# Side-chain swaps in a minibinder against a bacterial molybdenum cofactor carrier

The binder covered a patch of the bacterial molybdenum cofactor carrier made mostly of loops, with strands and a short stretch of helix alongside. This surface mixed nonpolar side chains, exposed backbone and charged groups. All structures and outcomes below were computed, and none was checked by experiment.

Target sequence: MDKKYALALLISGGQTGVDRAALDFAMQNGIAHAGWCPLGRRAEDGVIPERYLLKEASTKLYQQRTQLNVRDSQATLIIRDEARRSRGTALTIKCAEKLNKPVLVIDIGDYDYKKVIKWLNTVRPQVLNVAGPRLSESPDAAAAASAILAAAICRDQQTVVKWPPTRPFTPDLF

Starting binder, 79 residues: MLSQDDRRELIFFLIELIRRISESSPIGRKAAEAIARFGGSVEFWRAIREVIDEAEREGLPREAVRRAYSVVDRIRRRR

The binder initially laid helix 1 across the patch, with helix 2 at the edge. Each candidate introduced swaps into the running best and was compared with it.

## 1. R8G and E43Q

Binder R8, in helix 1, lay against target L54 and K55, near the like-charged R41. Binder E43, in helix 3, only grazed target W163. Predicted affinity was far lower, and no reliable binding mode emerged. Glycine removes side-chain packing and tends to destabilize helices, making R8G the likelier cause.

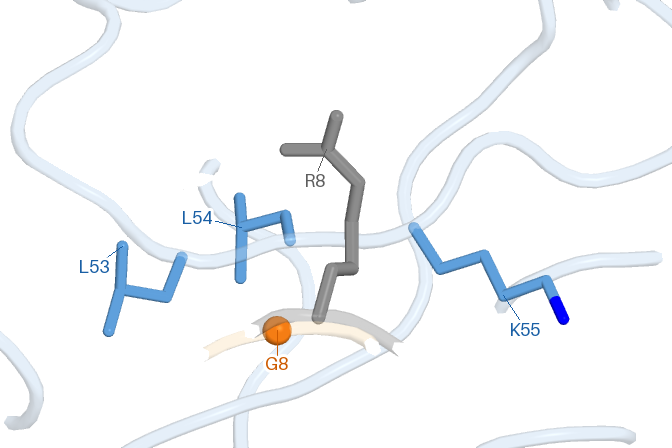
R8G beside target L53, L54 and K55, with the old side chain gray, the new one orange and target residues blue. These views use one predicted model apiece and draw its polar contacts as dashes; some don't hold up in repeat predictions, and the text doesn't count them.

## 2. I18P and A36M

Binder I18, in helix 1, brushed target Q74, Q126 and V127, while A36, in helix 2, just reached target V160. The candidate ranked far lower and could not be placed with confidence. Proline interrupts helical hydrogen bonding and may have distorted the main binding helix, although a clash from the larger methionine was also possible.

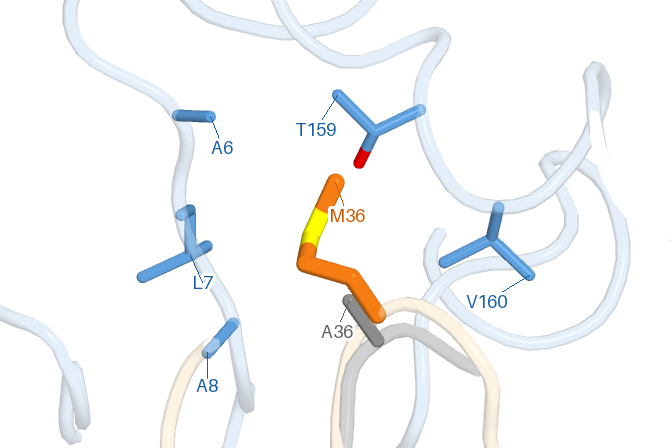
A36M overlaid on the earlier pose, near target A8, T159 and V160.

## 3. F12Y and I18Q

Binder F12, in helix 1, rested on target A34, G35, W36 and K55, and I18 sat lightly by target Q74, Q126 and V127. The modelled interface deteriorated sharply. In a different pose, Y12 hydrogen-bonded to the backbone of target G35 but lost W36, and Q18 hydrogen-bonded to target Q74. These bonds apparently did not repay the cost of making two nonpolar positions more polar.

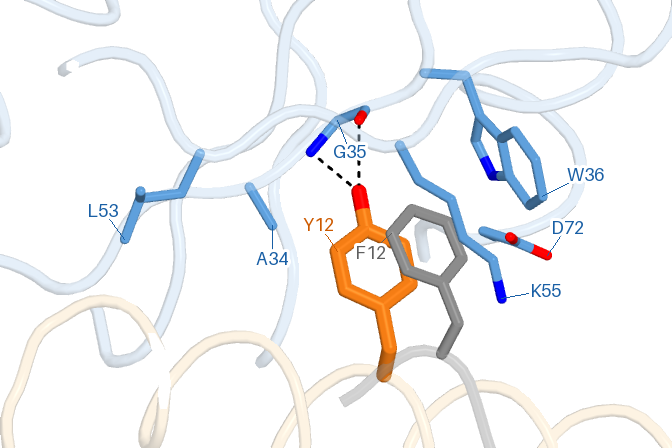
F12Y with target A34, G35, W36 and K55.

## 4. R7E and F12W

Binder R7, in helix 1, leaned on target L53, while F12 covered target A34 to W36 and K55. The swaps were predicted to impair binding severely, leaving no dependable pose. Glutamate reversed a charge and tryptophan added bulk, but their effects could not be separated.

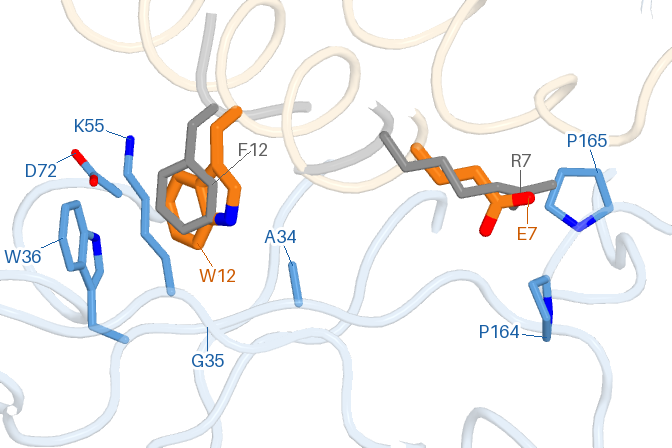
F12W and R7E, with target A34, G35, W36, K55 and D72.

## 5. I11W and I18N

Binder I11, in helix 1, contacted target L9, and I18 skimmed target Q74, Q126 and V127. Predicted affinity fell steeply, and the binder's placement became uncertain. Tryptophan may have been too large for the space over target L9, while asparagine is polar and a poor helix former.

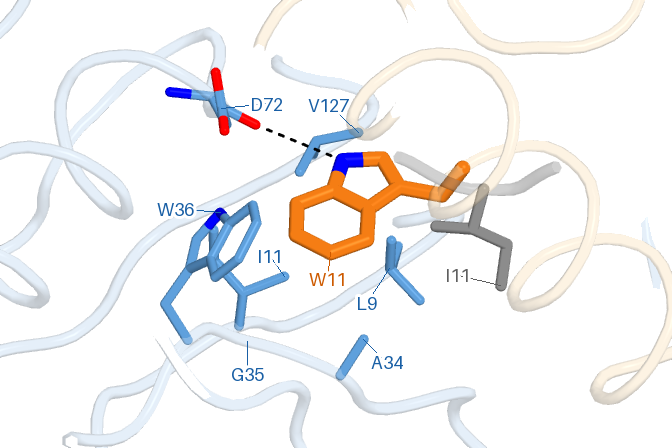
I11W among target L9, I11, A34 and V127.

## 6. R19L and A32R

Binder R19, in helix 1, formed a salt bridge with target D72 but also pressed against the positive R71. Binder A32, in helix 2, touched target Q126. The candidate ranked far higher and became the running best.

In a shifted pose, L19 lay along target D72, S73 and Q74, and R32 added a hydrogen bond to target Q126. Binder R8 gained a salt bridge to target E50, I11 reached target L53 as Q4 left it, and M1 met target P168. Relief of the repulsion from target R71 may have outweighed the lost salt bridge, though the new hydrogen bond could also have contributed.

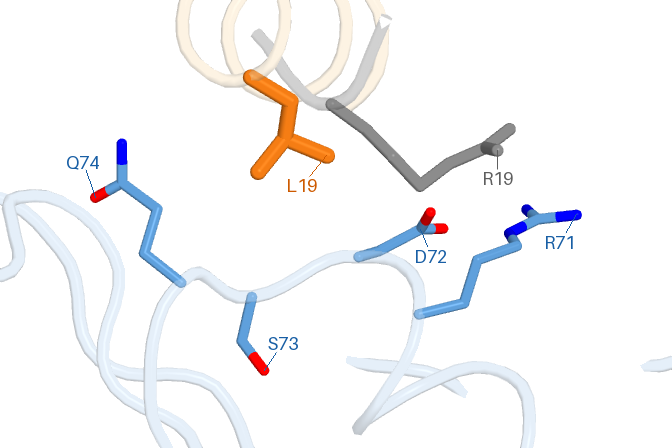
R19L beside target R71, D72, S73 and Q74.

## 7. R8I and I11R

Binder R8 now paired with target E50 and lay over L53 to K55, while I11 contacted target L9, A34 and L53. The swaps were expected to reduce affinity greatly. The pose shifted, and I8 kept the packing without the salt bridge. R11 hydrogen-bonded to the backbone of target H33 and F174 but left L9 and A34, suggesting that a charge fitted this nonpolar spot poorly.

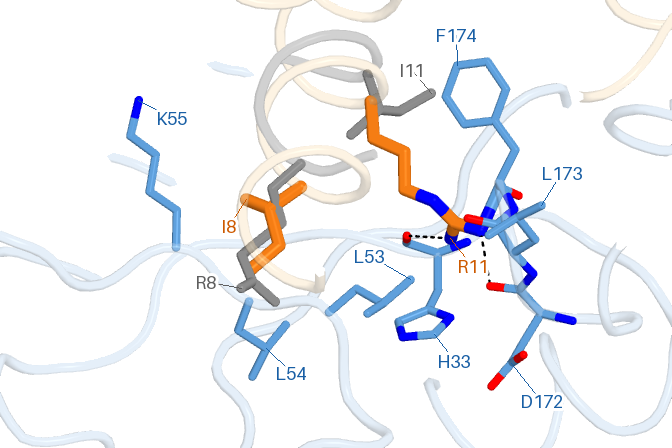
I11R and R8I with target H33, L53, K55 and F174.

## 8. I11R and S24P

Binder I11 sat on target L9, A34 and L53, whereas S24, in a loop, had no lasting target contact. This candidate ranked far lower, with no trustworthy pose. Losing the nonpolar contact at position 11 was a plausible cause, although proline could also have reshaped the loop.

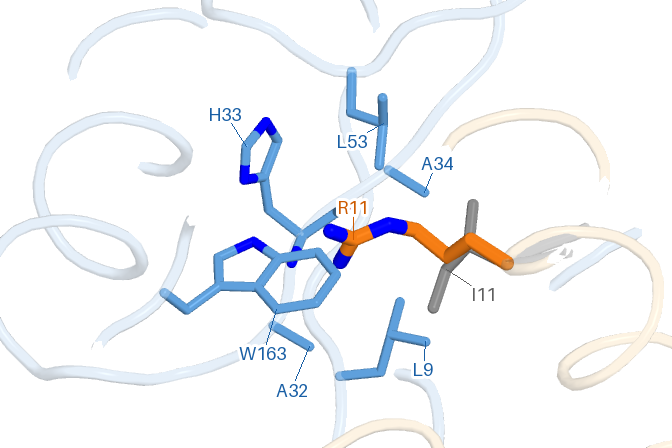
I11R overlaid on the earlier pose, near target L9, A34 and L53.

## 9. E9A and F12W

Binder E9, in helix 1, formed a salt bridge with target K55, which F12 also touched along with target A34 to W36. Predicted affinity was lower. A9 made no stable contact, while W12 kept the old ring's partners and added target D72. The pose shifted, separating binder R8 from target K55 and binder I11 from target L53. Tryptophan could evidently fit, so the decline may have reflected the shift or the missing salt bridge.

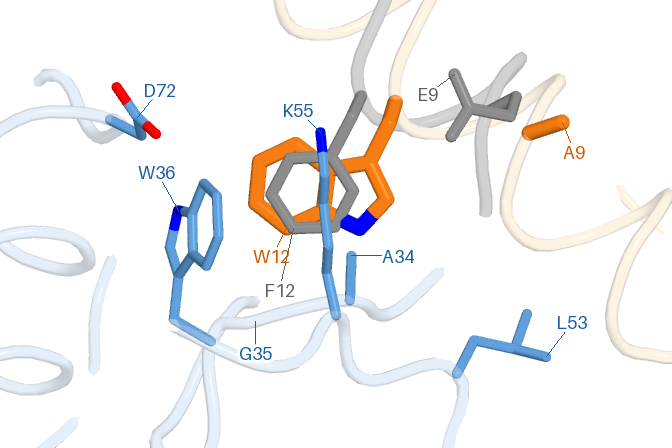
F12W and E9A with target A34, G35, W36, K55 and D72.

## 10. I35L and V72A

Binder I35, in helix 2, touched target L9, and V72, in helix 4, made no consistent target contact. The modelled interface improved, and this candidate became the running best, retaining L19 and R32.

L35 covered both target A8 and L9, while A72 stayed out of contact. Binder F38 gained target A32, Q4 traded its hydrogen bond to the target E50 backbone for packing on L53, and M1 and R7 lost contacts. Leucine's branching may have suited this nonpolar edge better, but an indirect effect of V72A was not excluded.

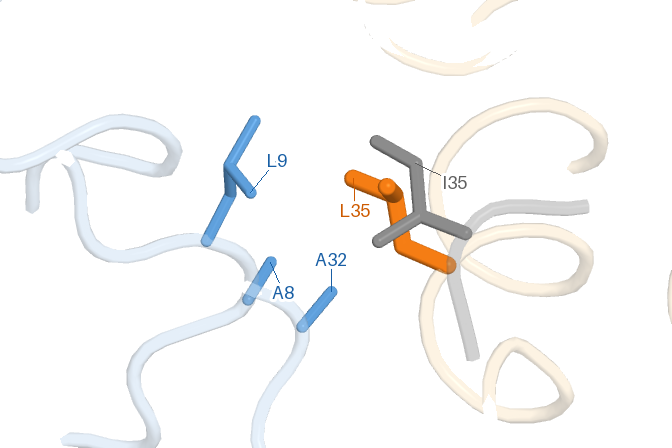
I35L beside target A8, L9 and A32.

## 11. E9D and I11R

In the new running best, binder E9 had no persistent partner, and I11 lay on target L9 and A34. The swaps were predicted to impair binding heavily, and no convincing pose was found. Arginine at position 11 was again the main suspect, though aspartate may also have weakened the helix.

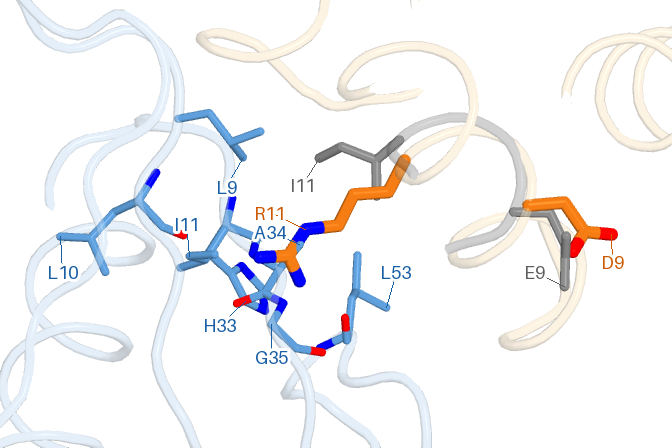
I11R and E9D overlaid on the earlier pose, near target L9, H33, A34 and L53.

## 12. R8I and I11R

This pair returned on the updated binder, where R8 covered target L53 to K55 and I11 touched target L9 and A34. It ranked far lower here too. In a shifted pose, I8 preserved the packing, but R11 turned to target L53 and the H33 backbone, and binder F12 lost target A34. New polar contacts, including a salt bridge from binder E9 to target K55, apparently could not replace the nonpolar ones.

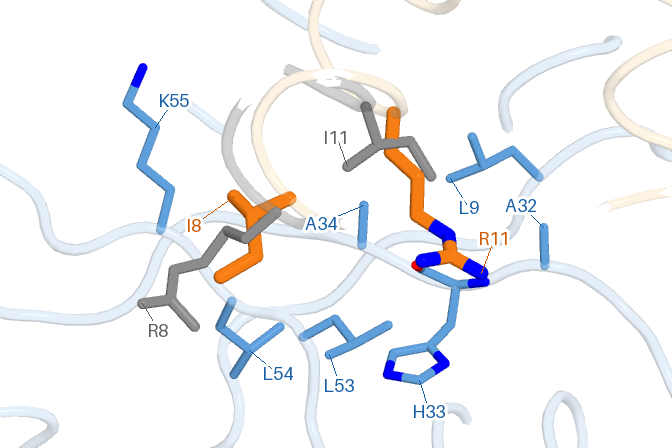
I11R and R8I with target L9, H33, A34, L53 and K55.

## 13. Q4R and S25E

Binder Q4, early in helix 1, rested on target L53, while loop residue S25 had no regular partner. Predicted affinity dropped markedly. R4 spread over target E50, R51 and L53, E25 remained unengaged, and the shifted pose separated binder E23 from target Q126. Repulsion between R4 and target R51 was possible, but the contacts did not clearly explain so large a loss.

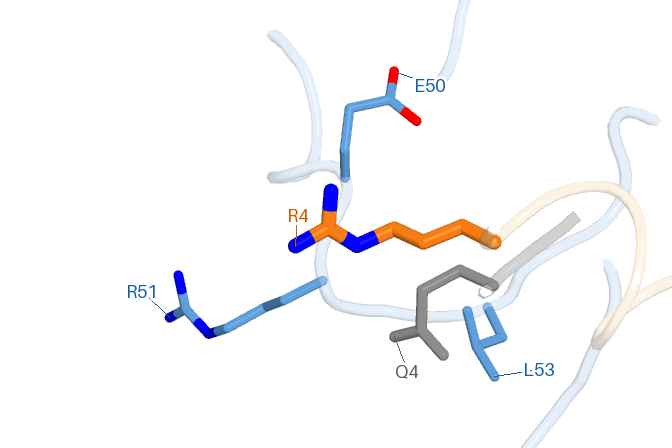
Q4R beside target E50, R51 and L53, with the old binder overlaid on the new pose.

## 14. R7Y and I15K

Binder R7 by now scarcely reached target L53, whereas I15, in helix 1, sat on target L9 and D72. The swaps were expected to reduce affinity drastically, and the binder found no well-defined position. Although lysine might have paired with target D72, burying its charge near L9 was probably costly. R7Y was not tested separately.

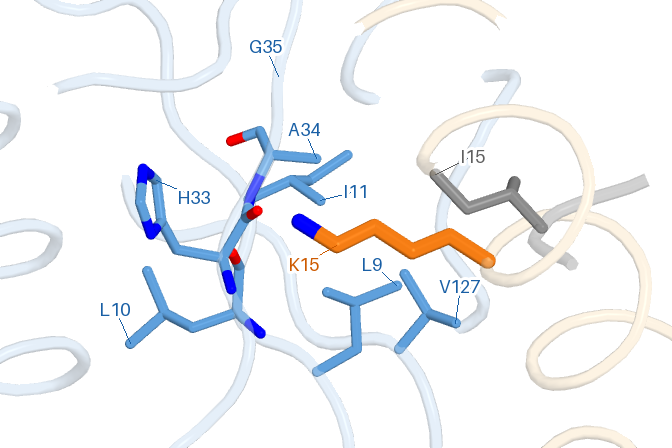
I15K overlaid on the earlier pose, near target L9, I11, A34 and V127.

## 15. M1S and R8I

Binder M1, at the chain's start, had no stable contact, and R8 lay over target L53 to K55, near R41. The candidate ranked lower. S1 stayed free, and I8 lost target L54 as the pose shifted, so removing the like charge near target R41 brought no evident benefit. The decline was milder than in candidate 12, suggesting that I11R had added to the loss there.

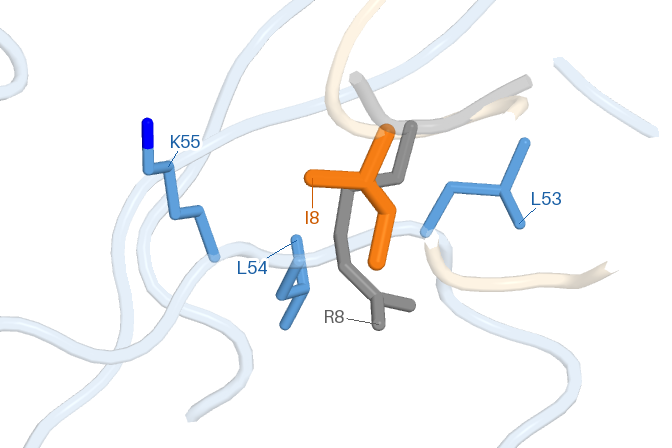
R8I beside target L53, L54 and K55, with the old binder overlaid on the new pose.

## The resulting design

Candidate 10 was the overall best, carrying R19L, A32R, I35L and V72A. It ranked far higher than the starting binder, and its interface was predicted with confidence.

Final binder: MLSQDDRRELIFFLIELILRISESSPIGRKAREALARFGGSVEFWRAIREVIDEAEREGLPREAVRRAYSVADRIRRRR

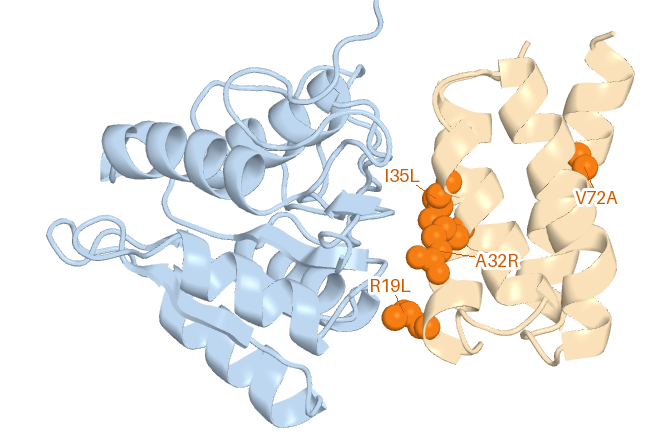
The whole final complex, with the target pale blue, the binder pale orange and side chains that differ from the start as orange spheres.

## What the predictions favored

Because swaps came in pairs, these preferences were inferences. The predictions favored a nonpolar face on binder helix 1: I11 on target L9 and A34, F12 over target A34 to W36 and K55, I15 on target L9 and D72, and I18 by target Q126 and V127. Leucine at binder position 19, beside target D72 and S73, appeared preferable to arginine, although its partner swap, A32R, may have shared the credit.

At the margins, the favored design placed binder L35 on target A8 and L9, F38 on target A32 and L53, and E23 against target Q126. Binder Q4 and R8 lay along target L53 to K55, and no candidate replacing either ranked higher.

The predictions argued against charges at binder positions 11 and 15, larger rings at 11 and 12, polar residues at 18, and glycine or proline within helix 1. Added hydrogen bonds did not rescue candidates that gave up the central nonpolar packing.